# Minibinder edits against a HicB-like antitoxin

The target was a HicB-like antitoxin domain-containing protein from Rhodospirillales.

Target sequence: MQKTFPVVIETDEAGGYSAFFPDLPGCAGAGDTVEECYSDATQALVMHLAGMLEDGDPIPDATRLADVVVDDDVQVADLLLVTATVPGRKTRINTTLDSALLAAIDGVTTNRSAFLEDAALAELKRRNSAP

Starting binder: EVFLFFYDKNGNLLMRARISEENAERLISAGKSGLRVELEYDPDVEPPRPEDEDIEVAPKMERALIRIGRQALRAAGFSPEELKGLSIRPVRRR

This is the structural model for those sequences.
């Protein structure tokens, strides 16, 4: 799934750029340019959200960019949105499928679970865009 | 282990945070990809030990860590004024 959060990129007289996320304490990035800092913050966001999912922590709602409040001692270089793709939690399910269908699936993949997940995602996308 | 010790402008120790060993390598190697700092607030704030080894952190990283510490301390009820001049001392503990 994809998650989007606002990031604050700041700088000061010492140079370089720093990124922090108002909604995600402890998630930070840095770089020598705004672009490098943004890329670093994006990687930090992916890792931070993955860790929260692994620990079973709920992912907070994102603050709208327009609603972000930044302390007056922050020298803002940019206020941007960062999107990260977060791996979903796996949940074991039990299901029954036609045996001929299972054989056909096993004939084209060595990973039945991944195949079924991809097929389910494709069908959901089709339904979301179908008339 | 890596710890971050946060001090107010008067030198009072306010908070200690732990950084996982994985994230500690990113902190020390400024400019490497992705920094995730997992702050563990310790209600029994212990001062640095004599054997703790200071770590040098690039200014851009220090700024980011100070901002993260301010986020945690603001959540704990500190005002922005109380956190003016917040500083950090990152150390490696054996």
């Amino acid at each position: 799934m994809q998650k989007t959060f606002p990031v604050v990129i700041e700088t000061d007289e010492a140079g370089g750029y720093s990124a922090f996320f108002p909604d995600l304490p402890g998630c930070a990035g840095a770089g020598d340019t705004v672009e490098e800092c943004y890329s670093d913050a994006t990687q930090a966001l992916v890792m931070h959200l993955a860790g929260m999912l692994e620990d079973g922590d709920p992912i907070p709602d994102a603050t709208r960019l327009a609603d972000v409040v930044v302390d007056d001692d922050v020298q803002v270089a940019d206020l941007l949105l960062v999107t990260a793709t977060v791996p979903g939690r796996k949940t074991r399910i039990n299901t029954t499928l036609d045996s001929a269908l299972l054989a056909a699936i096993d004939g084209v993949t060595t990973n039945r679970s991944a195949f079924l997940e991809d097929a389910a995602l494709a069908e959901l996308k089709r339904r979301n865009s179908a008339p | 282990e890596v710890f971050l010790f946060f001090y107010d402008k008067n030198g009072n120790l306010l908070m200690r945070a732990r950084i996982s060993e994985e994230n500690a390598e990113r902190l020390i190697s400024a400019g490497k990809s992705g920094l995730r700092v997992e702050l563990e607030y310790d209600p029994d704030v212990e001062p640095p030990r004599p054997e703790d080894e200071d770590i040098e952190v690039a200014p851009k990283m220090e700024r980011a860590l100070i901002r993260i510490g301010r986020q945690a301390l603001r959540a704990a009820g500190f005002s922005p004024e109380e956190l003016k001049g917040l500083s950090i001392r990152p150390v490696r503990r054996r």

All structures and binding outcomes here were predicted computationally, and none was measured.

## R36S

Binder loop residue Arg36 lay against target Met47 and His48 and hydrogen-bonded to the histidine. With serine there, the design was predicted to outperform the starting binder and became the current lead. Ser36 kept those contacts, suggesting that a small polar side chain sufficed without arginine's bulk and charge.

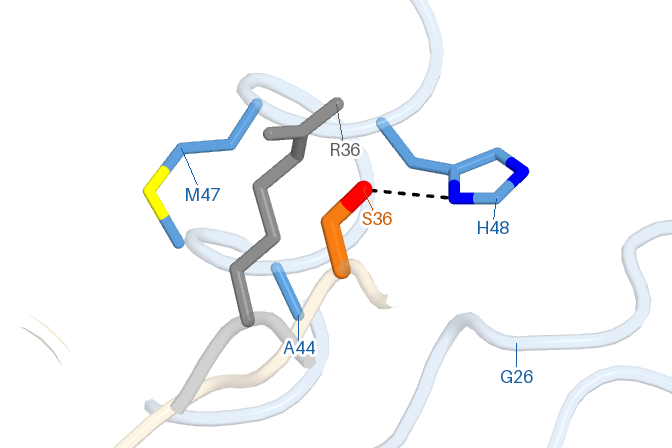
R36S near target Met47 and His48, with the old side chain gray, the new one orange and target residues blue. Dashes in these pictures mark polar contacts in a single prediction; a bond that most other predictions lack is treated as absent in the text.

## R26Y

Arg26, in the binder's first helix, only grazed target Met47. Predicted binding with tyrosine was on par with the current lead, so the edit was dropped. Tyr26 touched and hydrogen-bonded to target Asp40, a gain perhaps offset by binder Lys60 losing its backbone bond to target Ser18.

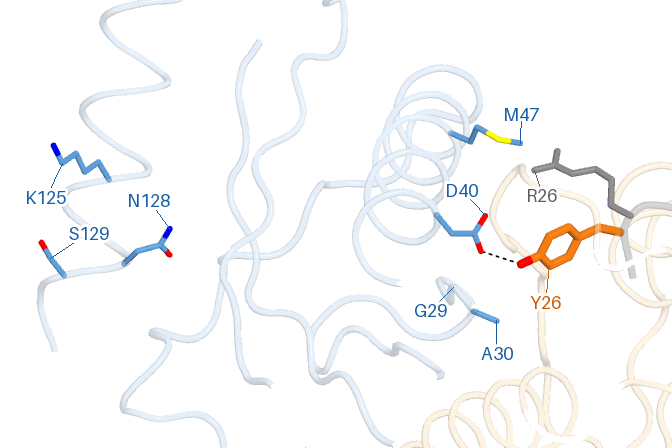
R26Y near target Asp40 and Met47.

## N23E/R26Y/V37A

In the binder, Asn23 had no stable target contact, Arg26 grazed target Met47, and loop residue Val37 paired its backbone with target Gly26. Computationally, this design bound more favorably and became the current lead. Ala37 kept the backbone bond, while Glu23 and Tyr26 made no lasting contact. Binder Leu35 now rested against target Ala28, which may have helped, but no single edit could be credited.

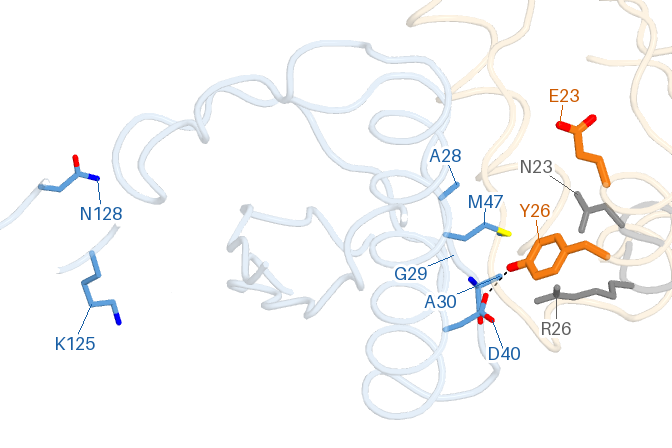
R26Y and N23E near target Ala30, Asp40 and Met47.

## S33R/L35R/R63I

Binder Ser33 and Leu35 made backbone hydrogen bonds to target Asp40 and Ala28, respectively. Arg63, in the binder's second helix, formed a salt bridge with target Asp12 and hydrogen bonds with Gly15, Gly16 and Ser18. Modelled binding was severely impaired, and the edits were discarded. No reliable complex emerged, possibly because isoleucine could not replace Arg63's polar network.

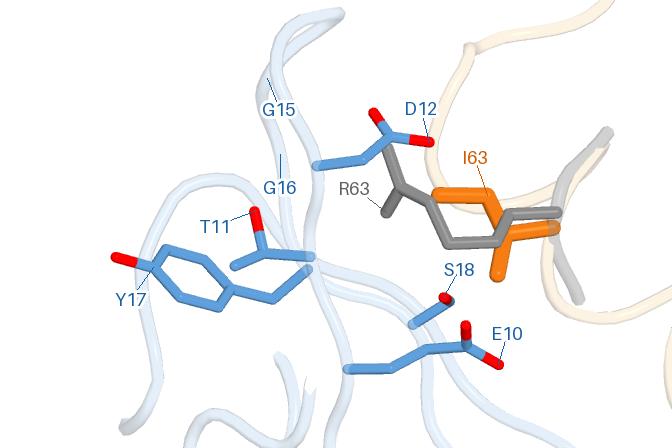
R63I overlaid on the earlier pose, near target Asp12, Gly15, Gly16 and Ser18.

## Q71Y

Gln71, in the binder's second helix, hydrogen-bonded to the backbone of target Phe21 and Gly26 and touched Pro25. Introducing tyrosine sharply decreased predicted affinity, and the current lead stood. The binder could not be placed with confidence. A bulky ring probably could not reproduce the bonds of glutamine's amide.

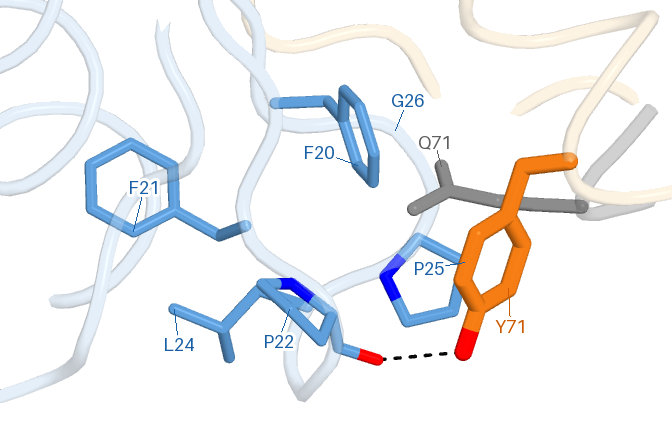
Q71Y near target Phe21, Pro25 and Gly26.

## L35I/A37M

Binder Leu35 and Ala37 paired backbones with target Ala28 and Gly26, and Leu35 also leaned on Ala28. The design was predicted to underperform the current lead and was dropped. Both backbone bonds survived, but Ile35 lacked leucine's packing. Isoleucine's branching near the backbone may have fitted poorly, though methionine's effect was not separated.

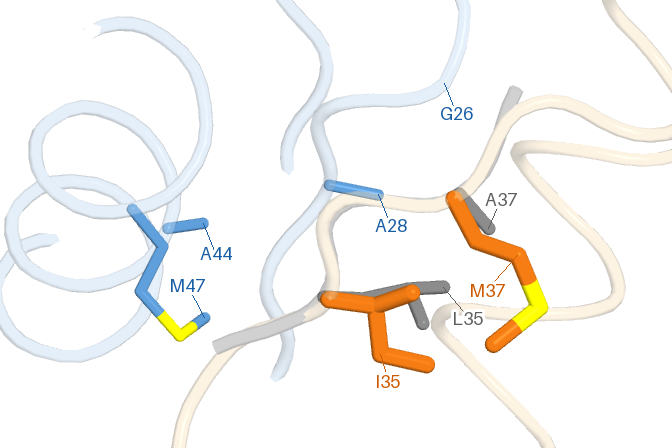
L35I/A37M near target Gly26 and Ala28.

## A17T/S87T

Ala17 and Ser87, in the binder's second and third strands, had no stable target contacts. Predicted binding was tighter with both threonines, and this design became the current lead. Neither new residue engaged the target, so contacts did not explain the gain. Threonine favors strands and might have steadied the fold.

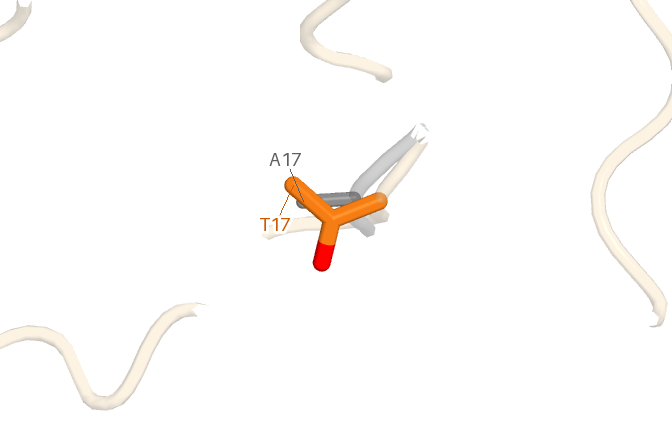
A17T, with no target residue close enough to draw.

## Y26N/S33A/R67N

In the current lead, Tyr26 now hydrogen-bonded to target Asp40 and the Ala30 backbone. Binder Ser33 brushed the target helix bearing Asp40, while binder Arg67 formed a salt bridge with target Glu10 and lay against Phe20. Computationally, the edited binder bound far less favorably and was rejected. It had no dependable pose, and the shorter asparagines may have failed to reach the old partners.

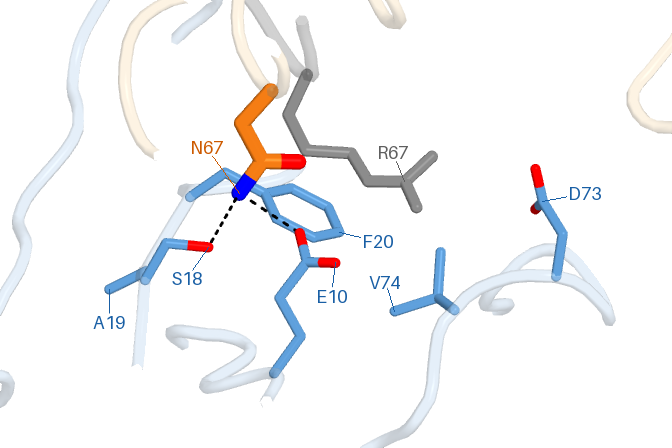
R67N near target Glu10 and Phe20.

## E62R

Glu62, in the binder's second helix, had no lasting target contact. Arginine impaired modelled binding and was not kept. Arg62 also found no partner, but binder Tyr26 lost its hydrogen bonds and Leu35 its packing on target Ala28. The charge reversal may have shifted the interface indirectly.

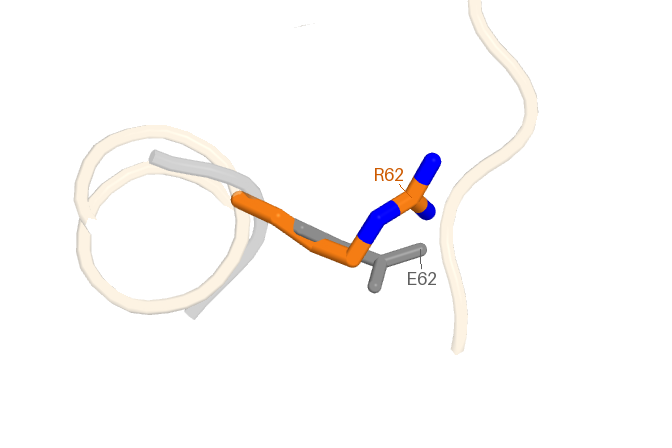
E62R, with no target residue close enough to draw.

## R67H

Binder Arg67 touched target Glu10 and Phe20 from the second helix, pairing its charge with the glutamate. Introducing histidine decreased predicted affinity, so arginine stayed. His67 still touched both residues, but a hydrogen bond replaced the salt bridge, suggesting that the positive charge mattered.

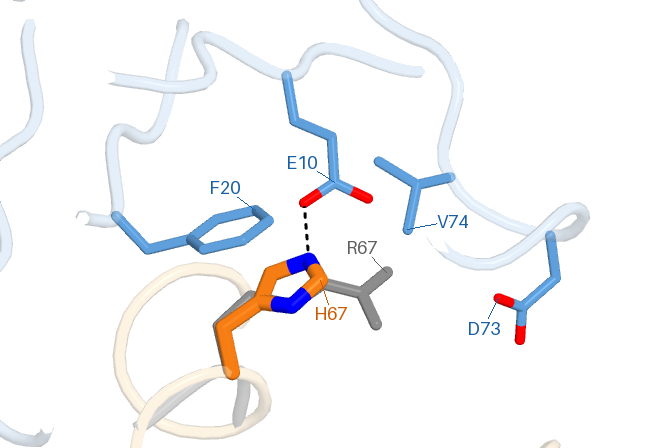
R67H near target Glu10 and Phe20.

## A58P/R70K

Binder Ala58, just before the second helix, had no stable contact, while Arg70 formed salt bridges with target Asp71 and Asp73. The design was predicted to underperform the current lead and was set aside. Pro58 made no contact, Lys70 lost both bridges, and binder Tyr26 lost its hydrogen bonds. Either proline's rigidity or lysine's shorter reach could have contributed.

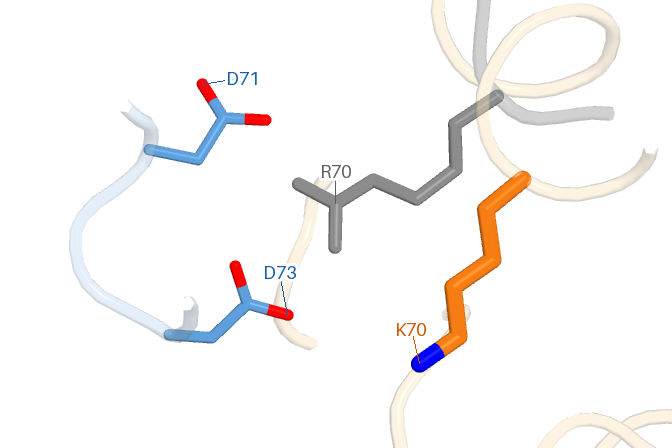
R70K near target Asp71 and Asp73.

## R70K/P90V

The same replacement of aspartate-bridging Arg70 accompanied an edit at Pro90, a binder third-strand residue without target contacts. Expected binding was on par with the current lead, which stayed. Val90 made no contact, and Lys70 kept the bridge to target Asp73, so lysine seemed tolerable here.

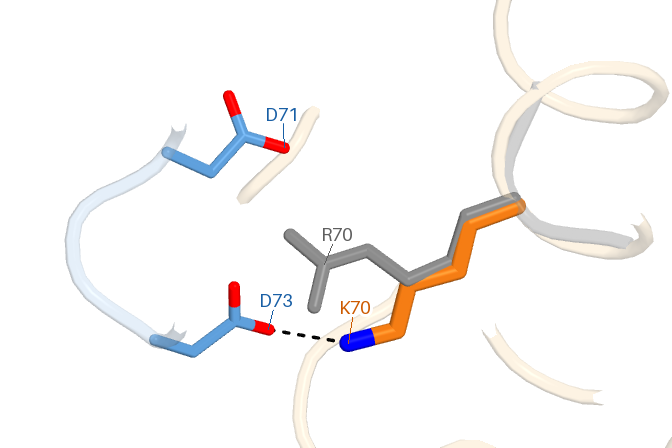
R70K beside target Asp71 and Asp73.

## G34Y/S36A/K84E

In the binder's loops, Gly34's backbone bonded to target Asp40, Ser36 contacted target Met47 and His48, and Lys84 paired with target Asp72. Computationally, the design bound far less favorably than the current lead and was discarded. Tyr34 settled against target Ala44, Met47 and His48, while Ala36 and Glu84 had no stable partners. The ring may have displaced the loop, and glutamate would be expected to repel target Asp72.

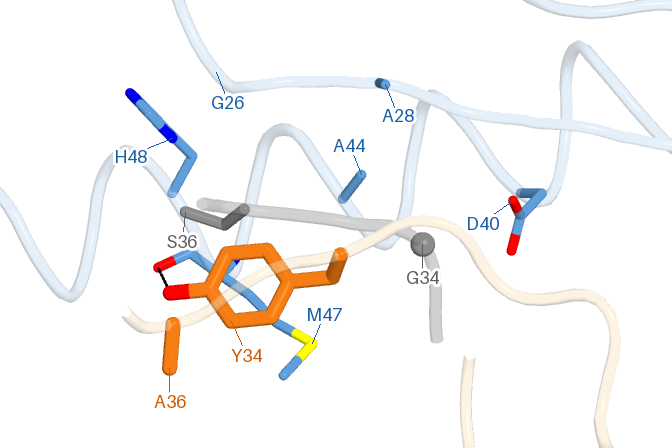
G34Y and S36A near target Asp40, Ala44, Met47 and His48.

## E82D/P90V

Neither binder loop residue Glu82 nor strand residue Pro90 steadily touched the target. Modelled binding was essentially unaltered, and neither edit was retained. Asp82 and Val90 also stayed out of contact, consistent with positions outside the interface.

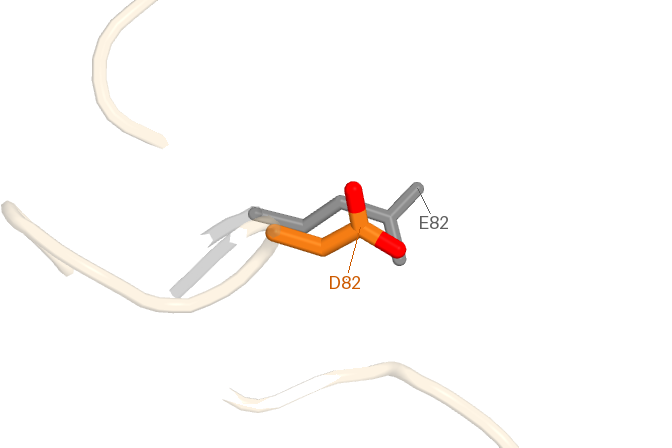
E82D, with no target residue close enough to draw.

## A58P

Binder Ala58, which had no target partner, was now changed alone. Proline greatly decreased predicted affinity and was rejected. Pro58 made no contact, yet binder Tyr26 lost its hydrogen bonds and Leu35 its packing, as in A58P/R70K. A constrained loop may have shifted the binder in both designs, though the contacts did not explain the larger penalty here.

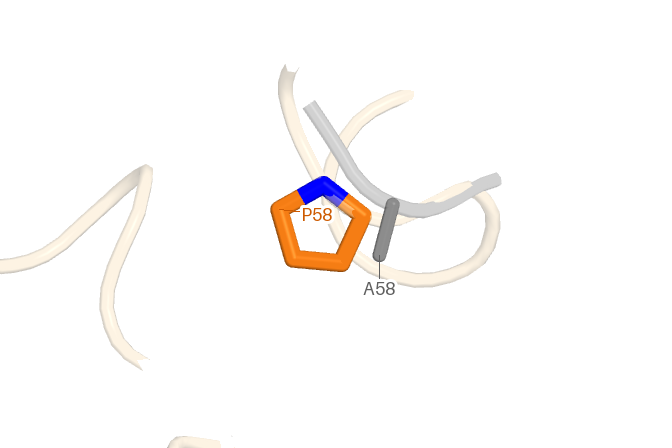
A58P, with no target residue close enough to draw.

## R63I

Binder Arg63 lay against target Glu10 and Thr11, paired with Asp12, and hydrogen-bonded to Ser18 and the Gly15 and Gly16 backbones. With isoleucine alone, the design was predicted to fall far short of the current lead and was dropped. No trustworthy pose emerged, probably because a short hydrophobic side chain could not satisfy this polar site. This edit could have sufficed to undermine S33R/L35R/R63I.

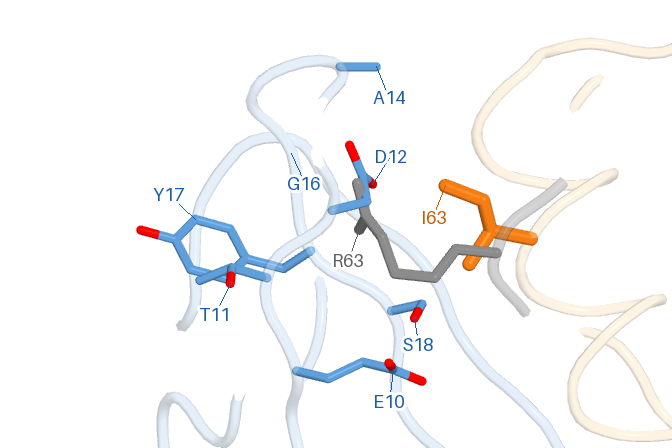
R63I near target Glu10, Asp12, Gly16 and Ser18.

## P90V

Binder Pro90, which lacked target contacts, was replaced on its own. Predicted binding was again on par with the current lead, so proline stayed. Val90 made no contact, and its neutrality supported reading the earlier R70K and E82D edits as roughly neutral too.

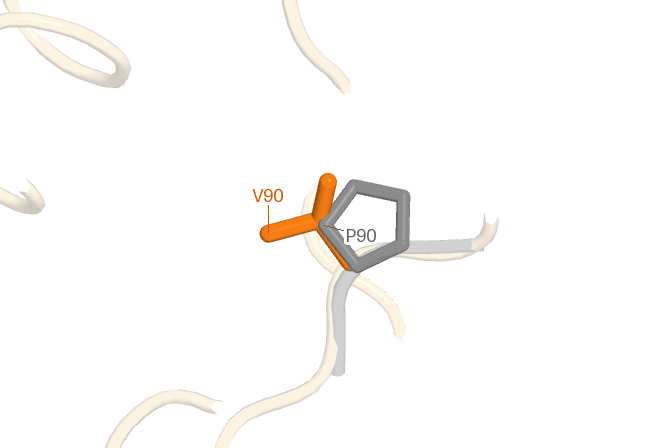
P90V, with no target residue close enough to draw.

## S33T/P59R/R67M

Binder Ser33 skimmed the target's Asp40 helix, Pro59 rested on target Ala14, and Arg67 engaged target Glu10 and Phe20. Computationally, the design bound much less favorably and was not carried forward. Its placement was uncertain. Methionine's missing charge was a plausible cause, in line with R67H, but the other edits may have contributed.

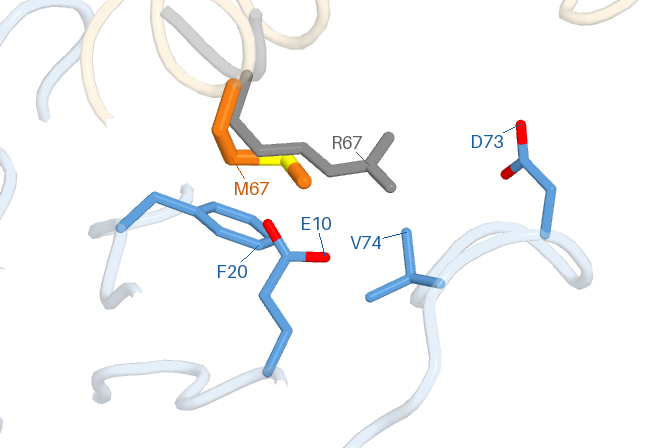
R67M near target Glu10 and Phe20.

## S36L/A37H

Binder Ser36 hydrogen-bonded to target His48, and Ala37 paired backbones with target Gly26. Modelled binding was strongly impaired, leaving the current lead in place. Leu36 only brushed target Gly26, His37 lost the backbone pairing, and binder Gly34 lost its bond to target Asp40. Together, the new side chains probably pushed the loop out of register.

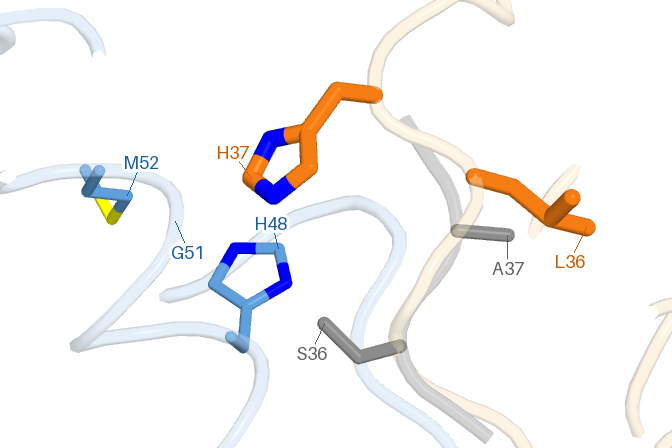
S36L/A37H near target His48, Gly51 and Met52.

## What the target wants from a binder

The best design carried A17T/N23E/R26Y/R36S/V37A/S87T and was predicted to bind far better than the starting binder, with a confidently modelled interface.

Final binder: EVFLFFYDKNGNLLMRTRISEEEAEYLISAGKSGLSAELEYDPDVEPPRPEDEDIEVAPKMERALIRIGRQALRAAGFSPEELKGLTIRPVRRR

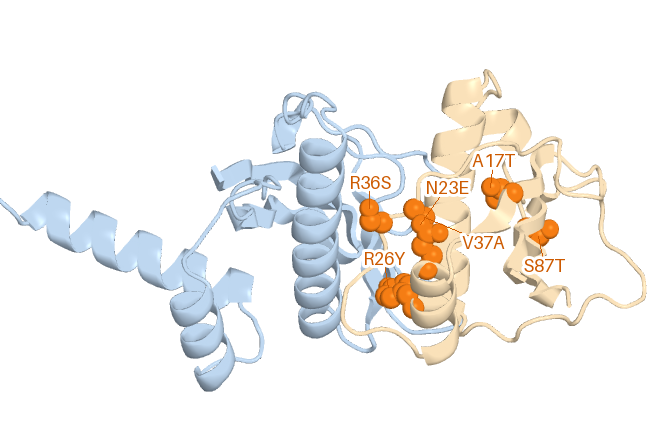
The final complex, with the target pale blue, the binder pale orange and side chains that differ from the start as orange spheres.

The predictions favored a positively charged binder helix facing the target's acidic residues. Single edits supported Arg63 for the polar site around target Asp12, Arg67 for target Glu10 and Phe20, and Gln71 for the target backbone at Phe21 and Gly26. Binder position 70 accepted arginine or lysine opposite target Asp73. Binder Lys60 and Lys84 added salt bridges to target Asp32 and Asp72, though neither was tested alone.

The predictions also favored a compact binder loop of Gly34, Leu35, Ser36 and Ala37, with backbone bonds to target Asp40, Ala28 and Gly26 and a small polar side chain at target His48. Binder Tyr26 bonded to target Ala30 and Asp40, although R26Y alone brought no predicted gain. The models disfavored removing the charge at binder position 63 or 67, tyrosine at 71, and combinations that added bulk to the loop. They also penalized proline at 58 and arginine at 62, even though neither steadily touched the target.